# Designing a minibinder against an AhpD family protein

The target was a bacterial alkylhydroperoxidase AhpD family core domain-containing protein.

Target sequence: MTTHAPRTPWARVAPDALQAMLALEETAGGQLDPTLRELVRMRASGLNGCAYCLDLHAHDALAQGESLQRLVTVAAWEEARHLFTEREQAALALTDAVTRLGEYGVPDAVWDGAAAHFDEKELVRLLLAIVTINAWNRLGVATRLHVKERA

Starting binder sequence: ENPELRRFKRFIQIILDESDDGADQLGKLLKYAGEFYAEVMRTGSLNGADLAEFFEYVEDETRELIEKIERQAQ

Every structure and binding outcome here is a computed prediction, with no laboratory measurement behind it.

## Helix 1 and the adjoining loop

Round 1 applied F11L/Q13S/I15E to the binder's first helix. F11 had rested against target P15, L18, Q19 and L22, while Q13 grazed target Y52 and L56. I15 had contacted target A11, R12 and L18, with a backbone hydrogen bond to R12. Computed binding went down sharply, and the starting design remained the current lead. No reliable bound structure emerged. Shrinking one hydrophobic contact and charging another probably hurt, although the swaps were not separated.

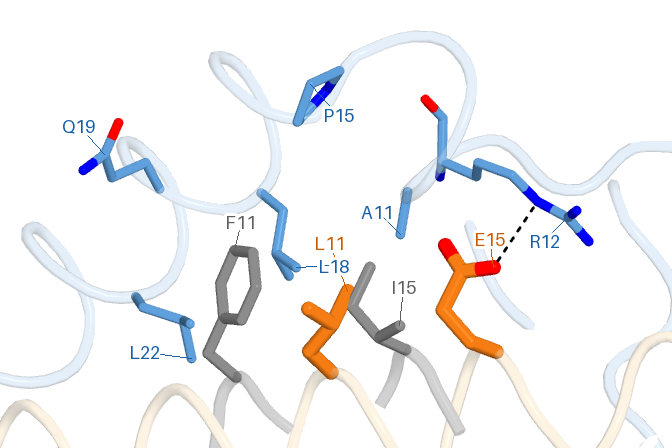
Binder swaps I15E and F11L beside target A11, R12, L18 and L22, with old side chains gray, new ones orange and target residues blue. Throughout, dashed lines are the polar contacts of just the one model drawn; a bond that most other predictions lack is treated as absent in the text.

Round 2 tried S19M in the loop, where serine had formed a backbone hydrogen bond with target K148. The variant was predicted to bind more tightly and became the current lead. Methionine lay against target R12, probably using its flexible nonpolar chain to cover part of the arginine.

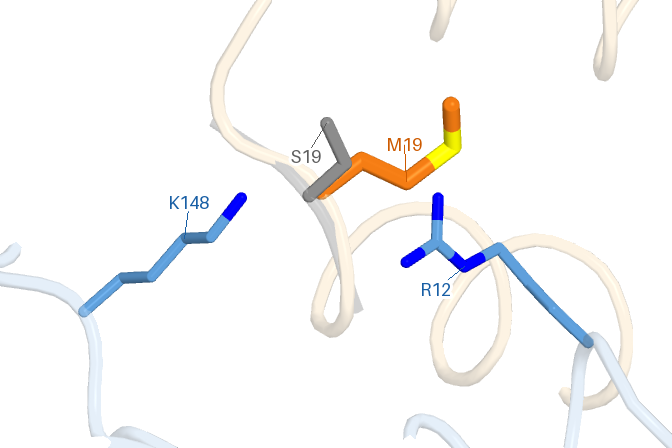
Binder swap S19M with target R12 and K148.

## Helix 2

In round 3, Y32W enlarged a residue that had only brushed target P15. Computed binding was essentially unchanged, and the swap was dropped. Tryptophan made fuller contact with the proline, and binder E18 gained a backbone hydrogen bond to target R12. However, salt bridges from binder R10 to target E25 and binder E18 to target R12 disappeared, perhaps offsetting the gains.

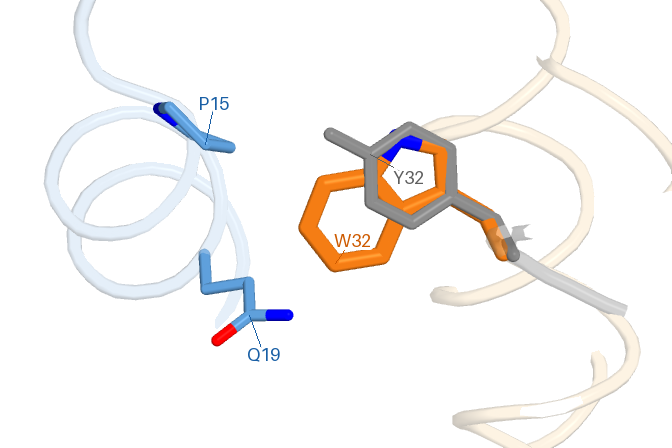
Binder swap Y32W with target P15 and Q19.

Round 4 introduced Q25I, replacing a glutamine in marginal contact with target K148. The predicted effect was negative, so glutamine stayed. Isoleucine found no lasting contact, and the same salt bridges were lost. Because round 3 had tolerated those losses, the contacts did not fully explain the decline.

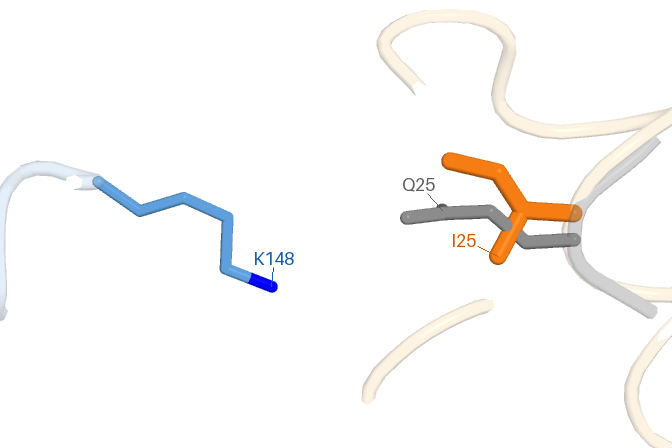
Binder swap Q25I with target K148.

## The C-terminal end of helix 1

Round 5 tested D17Q. The aspartate had both hydrogen-bonded to and leaned against target Y52. The variant came out behind in the prediction and was set aside. Glutamine kept the hydrogen bond but lost the packing, and the binder shifted: its I15 left target A11, and its E18 left target P9 and the W10 backbone. The longer, neutral side chain apparently displaced its neighbors.

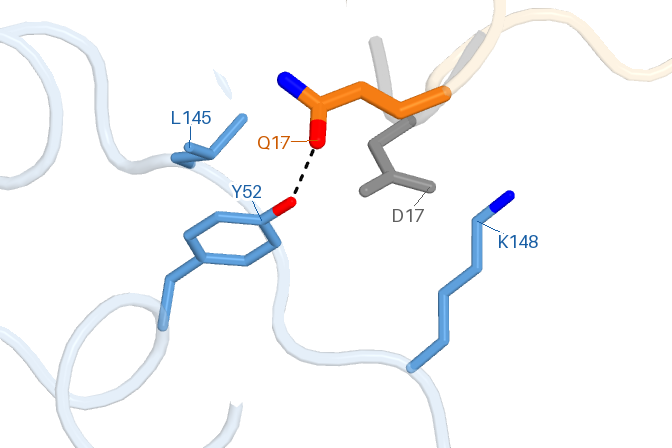
Binder swap D17Q with target Y52, L145 and K148.

Round 6 made the swap E18D. Glutamate had stretched along target P9, A11 and R12, hydrogen-bonding to the backbone of W10, A11 and R12 and pairing with the R12 charge. The swap was computed to be unfavorable and was not kept. Aspartate retained the P9 contact, the salt bridge and a backbone hydrogen bond to R12, while binder D17 gained one to target K148. Since the charge was unchanged, the shorter reach was the likely cost.

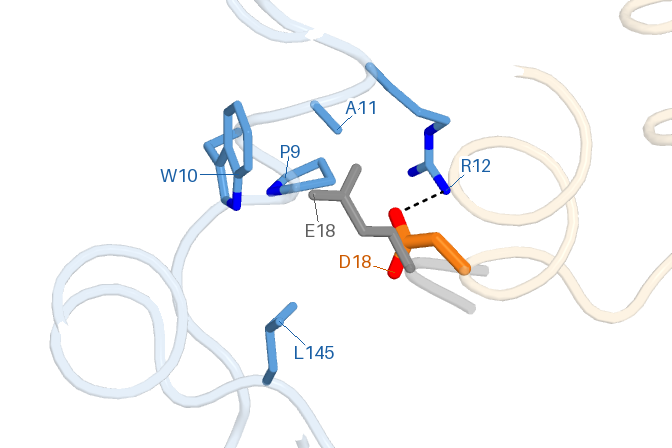
Binder swap E18D with target P9, W10, A11 and R12.

In round 7, D17E lengthened the aspartate bonded to target Y52 by one carbon. Computed binding went down, leaving the current lead in place. Glutamate only skimmed target Y52 and K148. Although binder P3 now met target E26, the neighboring contacts lost in round 5 vanished again. Together, these rounds suggested that position 17 needed a short side chain, and that charge alone was insufficient.

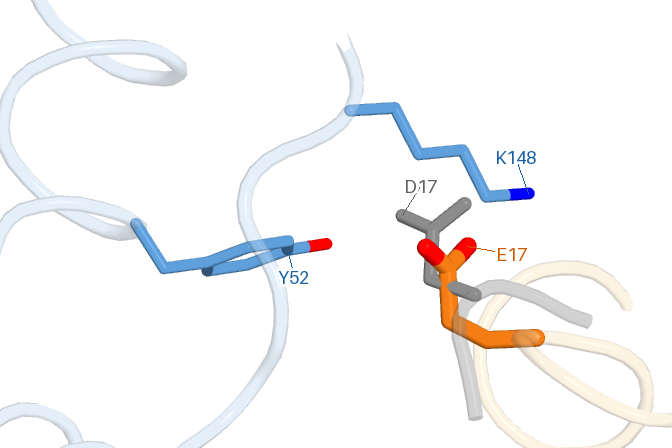
Binder swap D17E with target Y52 and K148.

Round 8 combined Q13V/L16V/D17E. Q13 had lightly touched target Y52 and L56, L16 had grazed target K148, and D17 had held target Y52. The variant came out far behind in the prediction and was discarded, with no dependable placement on the target. Valine's branched side chain suits helices poorly, which may have compounded the D17E penalty.

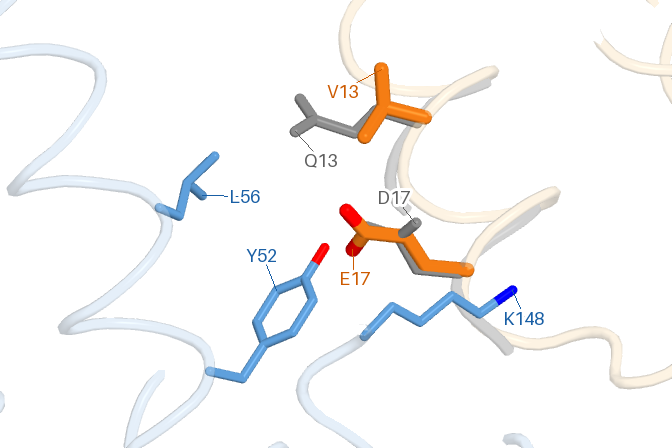
Binder swaps D17E and Q13V, overlaid on the earlier design's pose, with target Y52, L56 and K148.

## The contact face of helix 1 and its surroundings

Round 9 placed I14K where isoleucine had nestled against target L18 and W136. The predicted effect was strongly negative, and isoleucine was retained. No convincing complex formed in the model. Burying a charge among nonpolar groups strips away its water without supplying a partner, a likely explanation here.

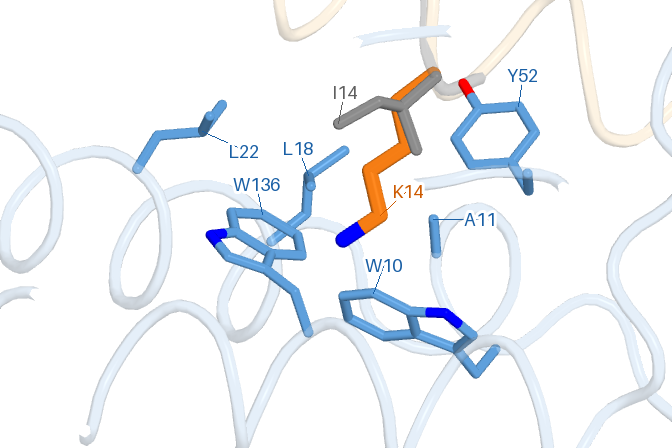
Binder swap I14K, overlaid on the earlier design's pose, with target L18, L22 and W136.

Round 10 brought in R7Y/I15W/D17W. R7 had lain against target L22, I15 against target A11, R12 and L18, and D17 against target Y52. This variant was predicted to bind far more weakly and was dropped. Its position on the target was uncertain. Three bulky rings may have crowded the interface, but none could be blamed individually.

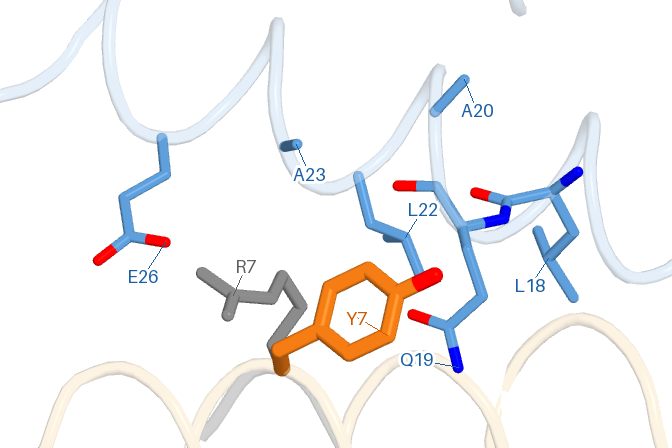
Binder swap R7Y, overlaid on the earlier design's pose, with target Q19, L22, A23 and E26.

Round 11 joined E18M/M19S/E64K. E18 had engaged the target stretch from P9 to R12, M19 had covered target R12, and E64 in helix 3 had no stable partner on the target. Computed binding went up, and all three swaps entered the current lead, undoing S19M.

M18 spread across target P9, W10, A11, R12 and L145, while S19 recovered its backbone hydrogen bond to target K148. K64 made no persistent contact, and binder R10 lost its bridge to target E25. Broad nonpolar packing at position 18 plausibly outweighed the glutamate's polar bonds, consistent with the importance of reach in round 6, but no variant isolated that swap.

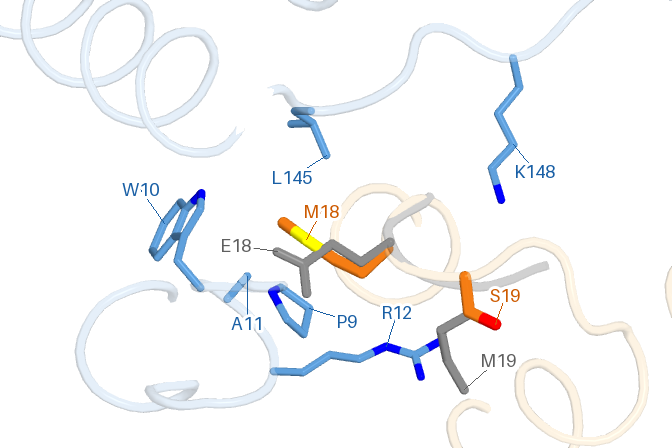
Binder swaps E18M and M19S with target P9, R12, L145 and K148.

Round 12 tested I15W/D17E/D24S. I15 had fitted against target A11, R12 and L18, D17 had bonded to target Y52, and D24 had formed a salt bridge with target R12. The set was computed to be highly unfavorable and was not adopted. With no trustworthy structure, the cause could only be inferred: crowding at position 15 and removal of the salt bridge may have added to the cost of D17E.

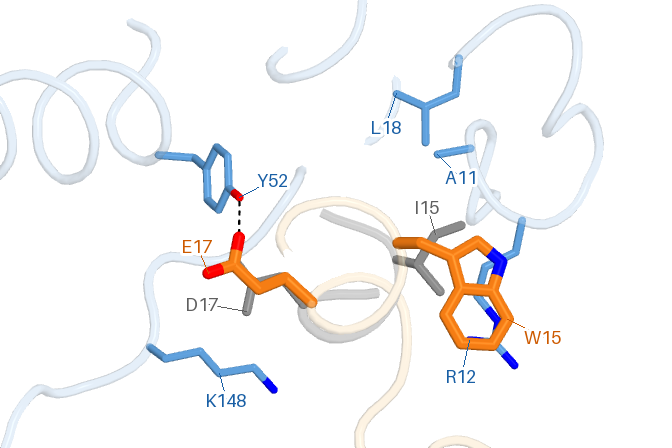
Binder swaps I15W and D17E with target A11, R12, L18 and Y52.

## Around target R12 and K148

Round 13 made the swap K28V in helix 2, where lysine had touched target R12, with their positive charges close together. The variant came out ahead in the prediction and became the current lead. Valine preserved the contact without the charge, so relief of repulsion was the likely benefit. The gain came despite the loss of binder F11's contact with target P15 and of backbone hydrogen bonds from binder I15 and S19.

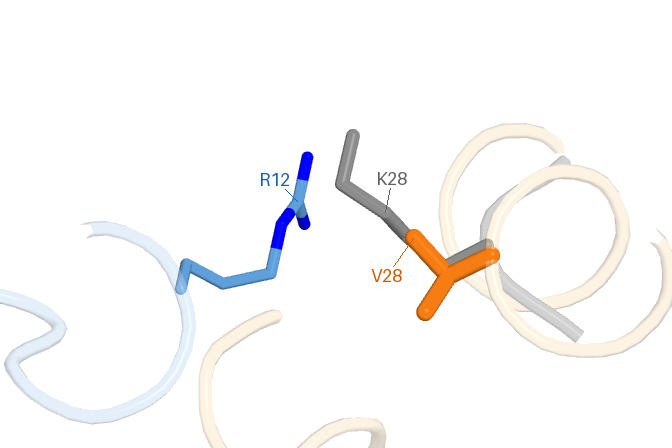
Binder swap K28V with target R12.

In round 14, L16N replaced a leucine that had no consistent target contact. The prediction stayed about level, and leucine was kept. Asparagine brushed target R12 and K148, and binder S19 engaged both. Meanwhile, binder I15 lost target L18 and binder V28 lost target R12, so the changes may have cancelled.

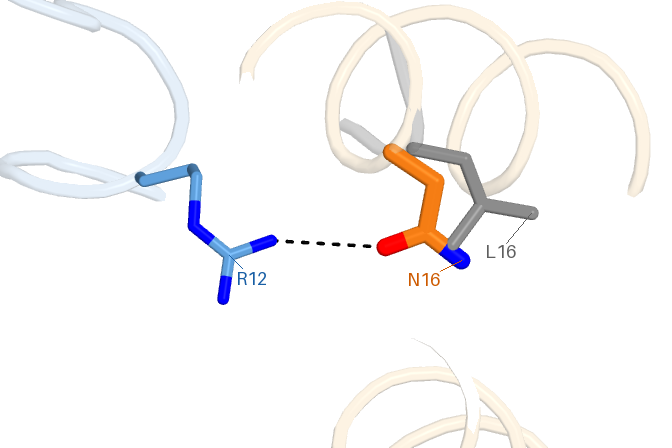
Binder swap L16N with target R12.

## The N-terminal turns and middle of helix 1

Round 15 reversed a charge with E4K, at a position with no sustained hold on the target. Computed binding hardly moved, and the swap was left out. Lysine likewise found no partner, which probably explained the indifference. A salt bridge from binder R7 to target E26 and a backbone hydrogen bond from binder S19 to target K148 returned without evident benefit.

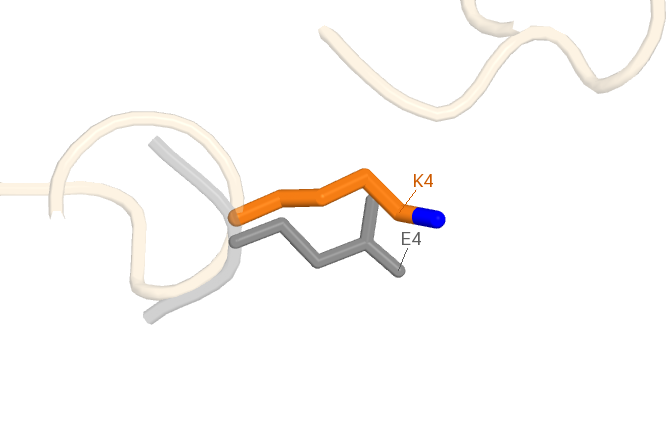
Binder swap E4K, with no target residue near enough to be drawn.

Round 16 tried F11Q, replacing the ring that lay across target L18, Q19 and L22. The variant was predicted to bind much more weakly and was rejected. Glutamine retained only the L18 contact. Binder R7 paired with target E26, and binder R10 traded target L56 and D60 for E25, but these salt bridges apparently could not replace the ring's hydrophobic surface.

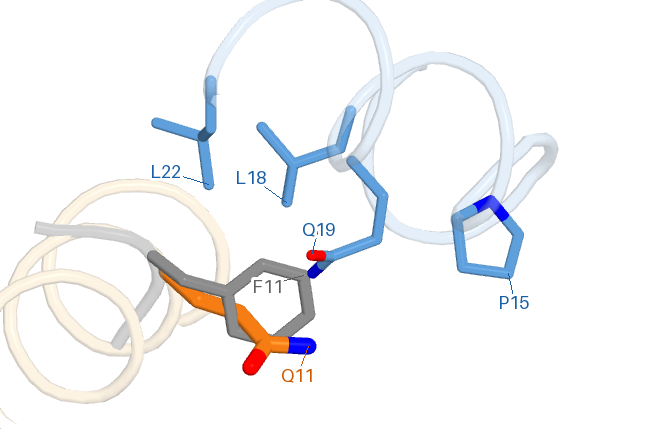
Binder swap F11Q with target P15, L18, Q19 and L22.

## The whole interface

The best design was the current lead from round 13. It carried E18M/K28V/E64K and came out far ahead of the starting binder in the prediction, with a confidently modelled interface.

Final binder sequence: ENPELRRFKRFIQIILDMSDDGADQLGVLLKYAGEFYAEVMRTGSLNGADLAEFFEYVEDETRKLIEKIERQAQ

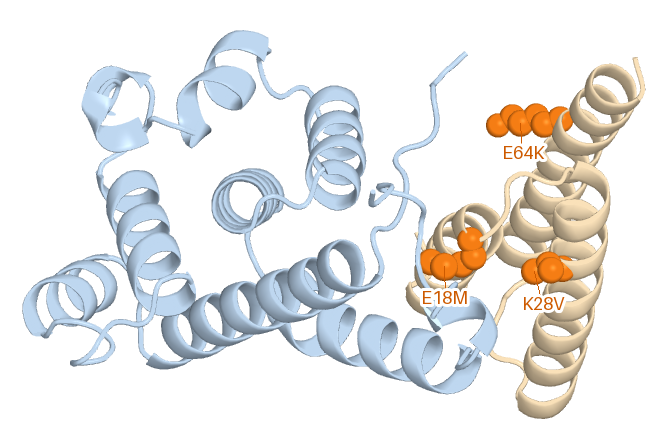
The final complex, with the target pale blue, the binder pale orange and side chains that differ from the start as orange spheres.

The predictions favored a hydrophobic face on binder helix 1: aromatic F11 against target L18, Q19 and L22, aliphatic I14 against target L18 and W136, and I15 against target A11, R12 and L18. Beside that face, they preferred a short aspartate at position 17 for target Y52. Position 18 appeared to need a long side chain, with methionine reaching target P9 and L145 in the best design.

Around target R12, the favored arrangement was an acidic binder D24 and an uncharged V28. Binder arginines completed the modelled interface, with R6 pairing with target E26, R10 pairing with target D60, and R7 and R10 resting on target L22, although none was tested alone.

The predictions argued against polar or charged residues in the hydrophobic face, lengthening position 17, shortening position 18, isoleucine at position 25 and a positive charge beside target R12. Tryptophan at position 15 was also suspect, though it appeared only in combinations.